Mutating an antibody Fv against a putative pre-16S rRNA nuclease

The target, a putative pre-16S rRNA nuclease from Bacteria candidate phyla: MSNLLSVDIGKKRTGICLCLDGIILPQKAIKTYELEKVLKKYILDYNIEQIIFGVPLDKDGKDNEMSLWVKDLVGKMNICGVDKIFFNERLTTKESERLIRESGLKEKKEEIVDSISAMIIMKEYLNFEREK

The starting Fv, numbered sequentially along its heavy (H:) and light (L:) chains: VH: EVQLQQSGAELVRPGASVKLSCKASGYTFTKSYMHWVKQTPVHGLEWIGAIDTEYSITVYNQKFKGKATLTADISSTTAYMELRSLTSEDSAVYFCISELNEVEKIYWGQGTTLTVSS VL: DIVMTQSPSSLAVSAGEKVTLSCKSSQSLQNSFEGNNFLAWYQQKPGLSPTLLIYWASTRHSGVPDRFTGSGSGTDFTLTITSVQAEDLAVYYCKQYRPRWTFGGGTKLEIK

The predicted pose of the binder on its target:
Amino acid sequence: MSNLLSVDIGKKRTGICLCLDGIILPQKAIKTYELEKVLKKYILDYNIEQIIFGVPLDKDGKDNEMSLWVKDLVGKMNICGVDKIFFNERLTTKESERLIRESGLKEKKEEIVDSISAMIIMKEYLNFEREK
Amino acid sequence: EVQLQQSGAELVRPGASVKLSCKASGYTFTKSYMHWVKQTPVHGLEWIGAIDTEYSITVYNQKFKGKATLTADISSTTAYMELRSLTSEDSAVYFCISELNEVEKIYWGQGTTLTVSS
Amino acid sequence: DIVMTQSPSSLAVSAGEKVTLSCKSSQSLQNSFEGNNFLAWYQQKPGLSPTLLIYWASTRHSGVPDRFTGSGSGTDFTLTITSVQAEDLAVYYCKQYRPRWTFGGGTKLEIK
């Protein structure tokens, strides 16, 4: 099974989630200015085959200022040997809030909890791939 | 034109260490991964590991952990591989390979022959 | 670790003949979204460094003659050389180029 990384890029912080042999492992969130360095380390350490970047498309499925900024940032990174996928974040605010509430109520939020959006991206991507 | 100039052939005794060099030119050194590969008649091409030249992040084939150490010097645009505790099994041709951001931009050095002989 | 298996290990053909070299991976090299395959073919002539022939399984690198054709997907890949020429005397390697590289064992091509 492929080793995957999902990434939810924000202006200041970026959420990260691994999938190793089908096991989903949210990671410690990082500062976005460290993104290229951190991705290179994950790629080499875990032999990552695909990176799924969440893009926050508008309600019509079209790019907006934020999604274009994400695509531009990724396009400028020098990461090699990895398939780069832009995946539409179609999560409802209610579902994201529910998952955050469930995790936040049970444990204290650390930088790992801040990667819940990247975990949701991973889960949705894997469901999309399974139903193809 | 991308060029990788590797250091010359080495003849060394068992137990010694050797440091092979790979001088890069013709591209932005920090926008690359430098890979090292061992070639022998018995095993063919074996990937030793890679280093990200900007941040010096390394990864090694498990077979070569403890044997090889990869470093890079940005100011001289030179990558290095040190091989320690040499044995006759380390006799090989060693290549450095630069991998740039586009998949077809892969450049091989000319190879360095290492002979370990008592 | 992705194991790459090449066959045959060697072969000899007459100039002008067609050859087909096989490369199999222990895991799929195909991107499930775009269909790209992380598979390359290299040619190594005696005494020289390997040179890139094919990448993405089927894309010829610049300057590679049309007689070299890569095909296949997933776990099974083929390098075909139509009308082999004397200068094609080499060892041919496949490589999977996920971040941690592995090479096939090579196929030696000799011209009778």
């Amino acid at each position: 099974m492929s080793n995957l990384l999902s990434v939810d890029i924000g202006k200041k912080r970026t959420g990260i989630c691994l999938c190793l042999d089908g096991i989903i492992l949210p990671q410690k969130a990082i500062k976005t200015y460290e993104l290229e360095k951190v991705l290179k380390k994950y790629i080499l350490d875990y032999n990552i085959e695909q990176i799924i970047f969440g893009v926050p498309l508008d309600k019509d499925g079209k790019d907006n200022e934020m999604s274009l900024w994400v695509k531009d940032l990724v396009g400028k990174m020098n990461i090699c040997g990895v398939d780069k996928i832009f995946f539409n974040e179609r999560l409802t605010t209610k579902e994201s809030e529910r998952l955050i509430r469930e995790s936040g109520l049970k444990e204290k939020k650390e930088e790992i909890v801040d990667s819940i959006s990247a975990m949701i991206i991973m889960k949705e991507y894997l469901n999309f791939e399974r139903e193809k | 034109e991308v060029q990788l100039q590797q250091s010359g052939a080495e003849l060394v005794r068992p137990g010694a260490s050797v440091k092979l060099s790979c001088k890069a030119s013709g591209y932005t050194f920090t926008k690359s991964y430098m890979h090292w590969v061992k070639q022998t008649p018995v095993h063919g091409l074996e990937w030793i590991g890679a280093i990200d030249t900007e941040y010096s992040i390394t990864v090694y084939n498990q077979k070569f952990k403890g044997k090889a150490t990869l470093t890079a010097d940005i100011s001289s645009t030179t990558a290095y591989m040190e091989l320690r505790s040499l044995t006759s099994e380390d006799s090989a041709v060693y290549f450095c390979i630069s991998e740039l951001n586009e998949v077809e931009k892969i450049y091989w050095g000319q190879g360095t022959t290492l002979t370990v002989s008592s | 670790d992705i194991v790459m298996t090449q066959s045959p290990s060697s072969l000899a053909v007459s100039a002008g003949e067609k050859v087909t070299l096989s490369c199999k991976s222990s895991q799929s090299l195909q991107n499930s979204f775009e269909g790209n395959n992380f598979l390359a073919w290299y040619q190594q002539k005696p005494g020289l460094s390997p040179t890139l022939l094919i990448y993405w399984a089927s894309t010829r690198h610049s300057g590679v003659p049309d007689r070299f054709t890569g095909s296949g997907s997933g776990t099974d890949f083929t390098l075909t050389i139509t009308s082999v020429q004397a200068e094609d005397l080499a060892v041919y390697y496949c490589k999977q180029y996920r971040p941690r590289w592995t090479f096939g064992g090579g196929t030696k091509l000799e011209i009778k």

All structures and all effects on binding are computed, not measured.

1. What happens with S to G at position L:32, F to N at L:33 and R to P at L:100? L:S32 grazes target Q50 and E129, L:F33 rests on target I85, Y125, F128 and E129, and L:R100 hydrogen-bonds with target L44 and N47. Prediction: The variant ranks lower, so the starting design remains the baseline. No reliable pose emerges. Lost aromatic packing or hydrogen bonds could be responsible.

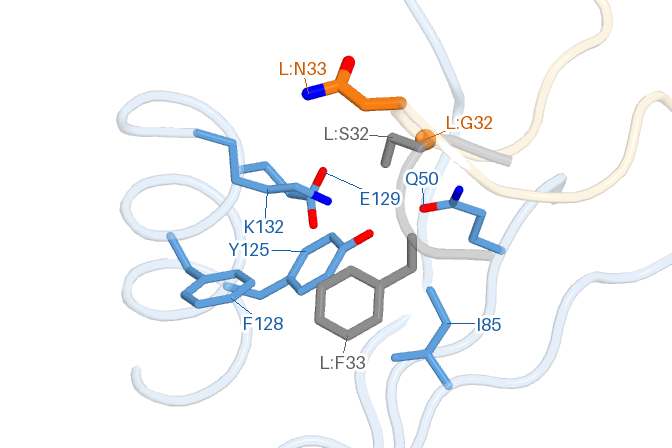
Mutations F to N at L:33 and S to G at L:32 are overlaid on the earlier pose, with old side chains gray, new ones orange and target residues, including I85, Y125 and E129, blue. The close-ups each come from a single predicted structure, whose polar contacts are dashed; a bond that most other predictions lack is treated as absent in the text.

2. How does the design fare with V to M at position H:59, F to H at L:38 and P to L at L:99? H:V59 touches target L44, L:F38 lies against target G81 and D83, and L:P99 meets target I43 and G81. Prediction: It is a poorer predicted binder, and the baseline stands. With three contact residues changed and no dependable model of the complex, the cause stays open.

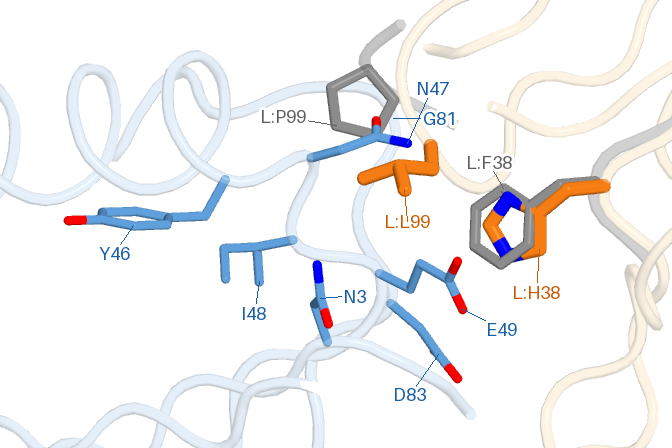
P to L at L:99 and F to H at L:38 are placed on the earlier pose near target E49, G81 and D83.

3. What about V to I at position H:59, L to R at H:100 and F to I at L:38? H:V59 contacts target L44, H:L100 only brushes target N78 and C80, and L:F38 covers target G81 and D83. Prediction: This combination comes out behind and is dropped. Its placement is uncertain. Losing L:F38 is a suspect shared with round 2, but so is losing H:V59.

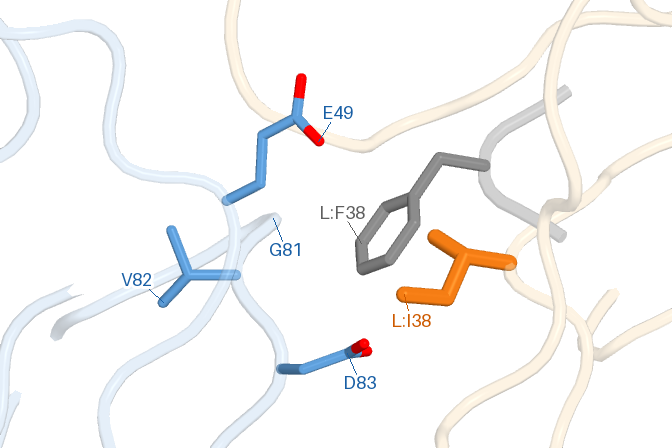
F to I at L:38 appears beside target E49, G81, V82 and D83.

4. What does F to R at position L:38 do alone, replacing the ring over target G81 and D83? Prediction: It is expected to hurt, so L:F38 stays. Although acidic target residues lie nearby, the arginine variant finds no convincing pose. The site probably prefers a flat, nonpolar ring against the glycine, which also fits rounds 2 and 3.

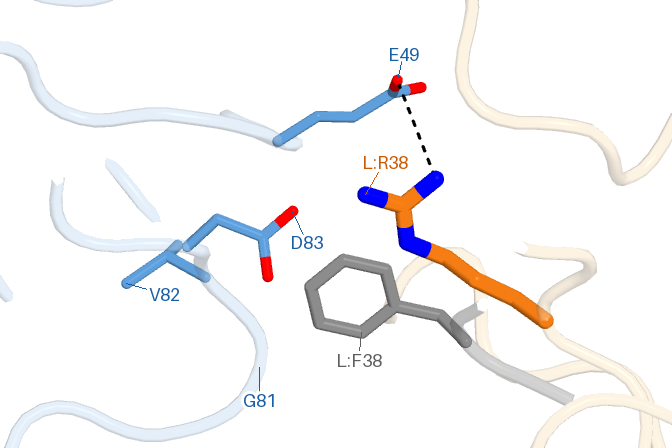
F to R at L:38 is shown with target E49, G81, V82 and D83.

5. Does Q to L at position L:30 matter, given that the glutamine has no consistent contact with the target? Prediction: Predicted affinity is higher, and L:L30 joins the baseline. The leucine makes no lasting contact either, so the contacts do not explain the gain.

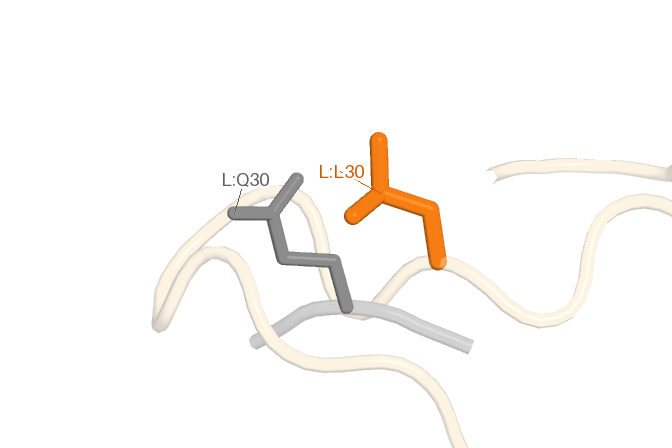
Q to L at L:30 is shown with no target residue close enough to draw.

6. What follows from I to V at position H:57, N to H at L:31 and R to P at L:100? H:I57 leans on target K41, L:N31 hydrogen-bonds to target Q50 and D83, and L:R100 bonds with target L44 and N47. Prediction: The design ranks far lower and is set aside, without a trustworthy pose. Proline can donate no hydrogen bond, a possible liability here and in round 1, though neither round isolates it.

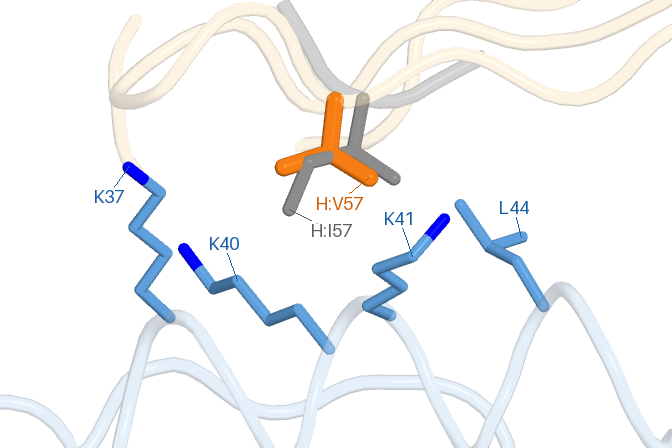
I to V at H:57 is drawn with target K37, K40, K41 and L44.

7. How does D to E at position H:52 compare, lengthening a side chain that packs and forms a salt bridge with target K40? Prediction: It comes out behind, leaving the baseline unchanged. Glutamate keeps both interactions. H:Y33 loses its packing on target K40, while H:I57 gains some and H:N101 adds a hydrogen bond to target N78. The extra length may unsettle the local fit, but these exchanges give no clear explanation.

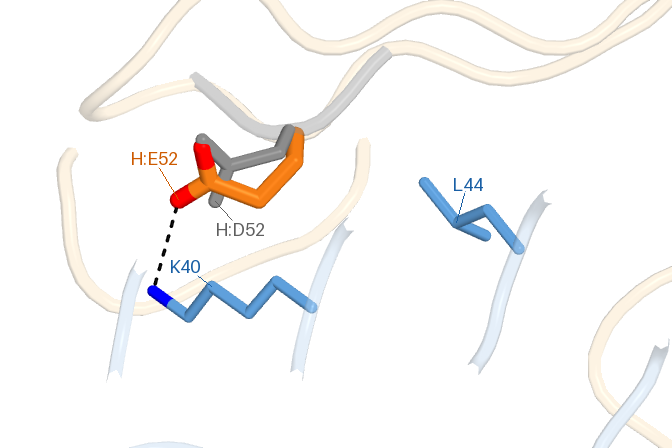
D to E at H:52 appears next to target K40 and L44.

8. What is the effect of S to K at position L:32, where serine hardly reaches target E129? Prediction: The variant is a far better predicted binder and becomes the baseline. L:K32 forms a salt bridge with target E129, probably the main benefit, since lysine supplies both reach and a complementary charge. H:Y33 and L:R98 gain hydrogen bonds to the backbones of target N78 and E49, respectively, and H:I57 settles against target K40. Hydrogen bonds from L:N31 to target Q50 and from L:R100 to target N47 disappear.

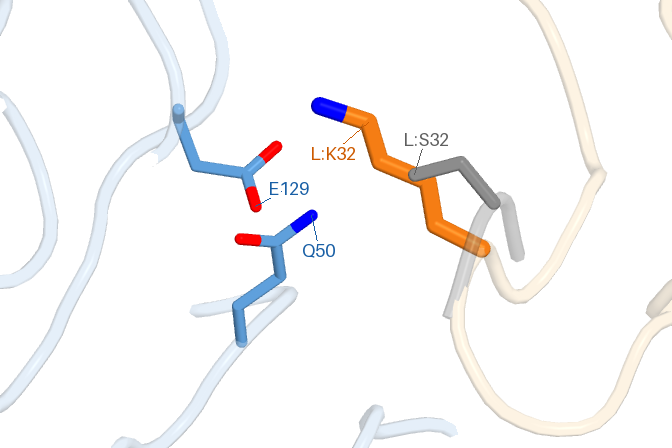
S to K at L:32 is shown near target Q50 and E129, with the old binder overlaid on the new pose.

9. And P to F at position L:99, where proline sits against target I43 and G81? Prediction: Predicted affinity is far lower, so the proline is kept. No reliable complex is modelled. A compact, rigid residue may be needed to fit here or to shape the loop, consistent with the leucine variant in round 2.

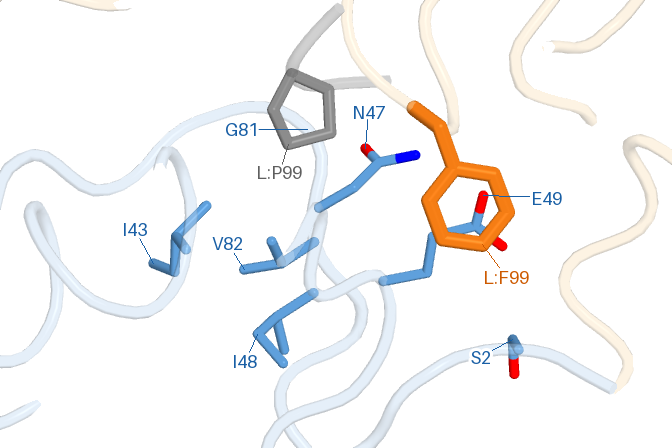
P to F at L:99 is laid onto the earlier pose among target I43, I48, G81 and V82.

10. What comes of Y to I at position H:33, N to Q at H:101 and L to W at L:30? H:Y33 contacts target K40 and C80 and hydrogen-bonds to the target N78 backbone. H:N101 also touches that asparagine, and L:L30 skims target D83. Prediction: The trio falls far behind and is discarded. Removing the well-connected tyrosine is a plausible cause, but the pose is uncertain and the mutations cannot be separated.

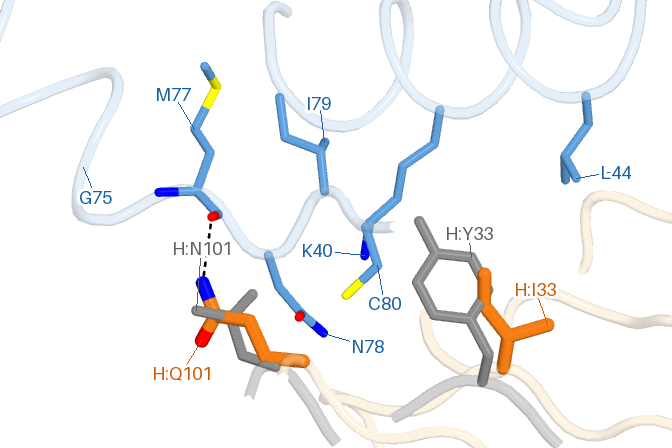
N to Q at H:101 and Y to I at H:33 are drawn with target K40, N78 and C80.

11. How about N to G at position H:101, removing a side chain that rests on target N78? Prediction: It ranks about the same, and the baseline keeps its asparagine. Glycine makes only glancing contact with target N78 and C80, while L:R100 gains a hydrogen bond to the target L44 backbone. The asparagine's packing appears dispensable.

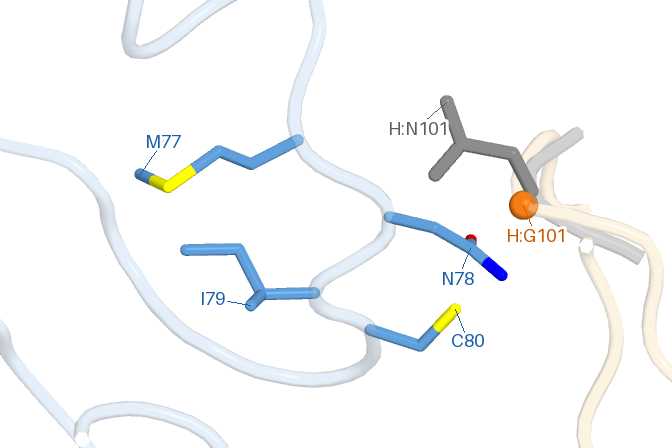
N to G at H:101 appears beside target M77, N78, I79 and C80.

12. What does N to H at position L:31 do by itself, where asparagine now packs against target D83? Prediction: It is expected to hurt greatly, and L:N31 remains. Histidine keeps the packing and even adds a hydrogen bond to target D83, while H:I57 loses contact with target K40. These changes do not account for so large a drop.

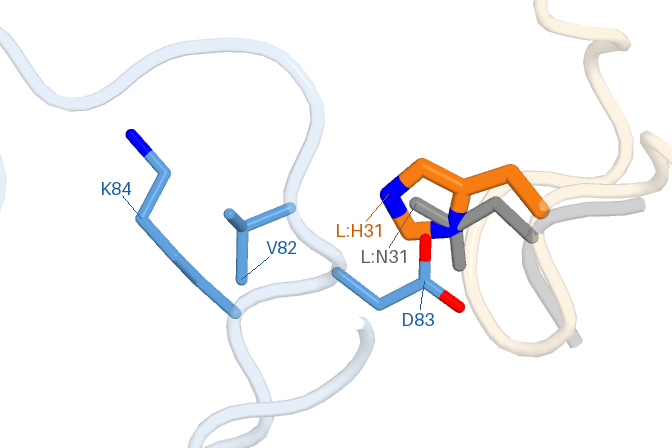
N to H at L:31 is shown with target V82, D83 and K84.

13. Where do Y to W at position H:55, R to N at L:98 and R to N at L:100 lead? H:Y55 lies on target K37 and K40, and L:R100 on target N47. L:R98 forms salt bridges with target E49 and D83 and hydrogen-bonds to the target backbone at E49 and G81. Prediction: The result is a far poorer predicted binder, and the baseline holds. There is no dependable pose. Short, neutral asparagine probably cannot replace the L:R98 network, though the other mutations may contribute.

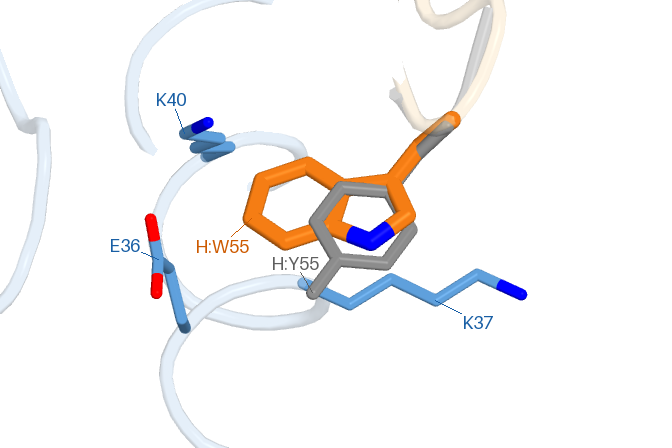
Y to W at H:55 is overlaid on the earlier pose near target E36, K37 and K40.

14. What happens with D to E at position H:52, E to Q at H:99 and N to D at H:101? H:D52 pairs with target K40, H:E99 touches target C80, and H:N101 meets target N78. Prediction: The design comes out ahead, and all three mutations enter the baseline. H:E52 keeps the salt bridge, H:Q99 keeps the packing, and H:D101 makes only light contact. H:E102 now packs against target C80 and hydrogen-bonds to the target G81 backbone. Meanwhile, H:K31 loses its bond to target N78, and H:Y33 leaves target C80. A like-charge pairing of H:E54 with target E36 disappears, while one between L:K32 and target K132 appears. Since H:E52 alone ranks lower in round 7, the gain may come from a rearranged CDR-H3, but no single mutation can be credited.

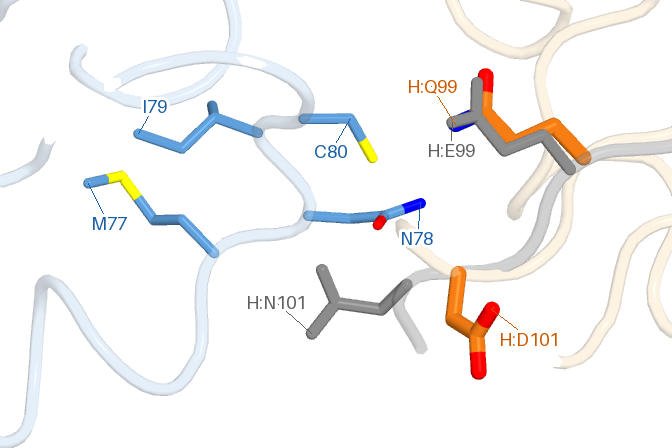
N to D at H:101 and E to Q at H:99 are drawn with target M77, N78, I79 and C80.

The best design comes from round 14. It carries L:L30, L:K32, H:E52, H:Q99 and H:D101, ranks far higher than the start and has a confidently predicted interface.

Its sequence: VH: EVQLQQSGAELVRPGASVKLSCKASGYTFTKSYMHWVKQTPVHGLEWIGAIETEYSITVYNQKFKGKATLTADISSTTAYMELRSLTSEDSAVYFCISQLDEVEKIYWGQGTTLTVSS VL: DIVMTQSPSSLAVSAGEKVTLSCKSSQSLLNKFEGNNFLAWYQQKPGLSPTLLIYWASTRHSGVPDRFTGSGSGTDFTLTITSVQAEDLAVYYCKQYRPRWTFGGGTKLEIK

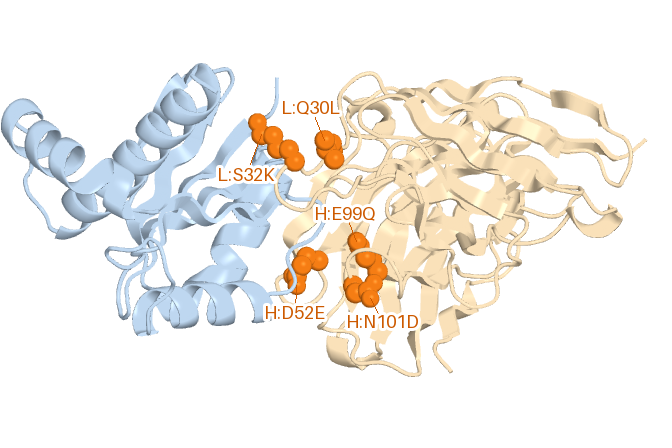
The whole final complex shows the target in pale blue, the binder in pale orange and side chains that differ from the start as orange spheres.

Against this target, the predictions favor complementary charges: lysine at L:32 for target E129, arginine at L:98 for target E49 and D83, and an acid at H:52 for target K40. Of these, only the lysine shows a gain on its own. They also favor keeping nonpolar packing, with L:F33 on target I85 and Y125, L:F38 and compact L:P99 around target G81, and H:I57 and H:V59 on target L44. In the final model, H:Y33, H:E102 and L:R100 add hydrogen bonds to the target backbone, whereas H:101 tolerates losing its side chain. The predictions argue against arginine at L:38, bulk at L:99, histidine at L:31 and lengthening H:D52 alone, and, less directly, against proline at L:100.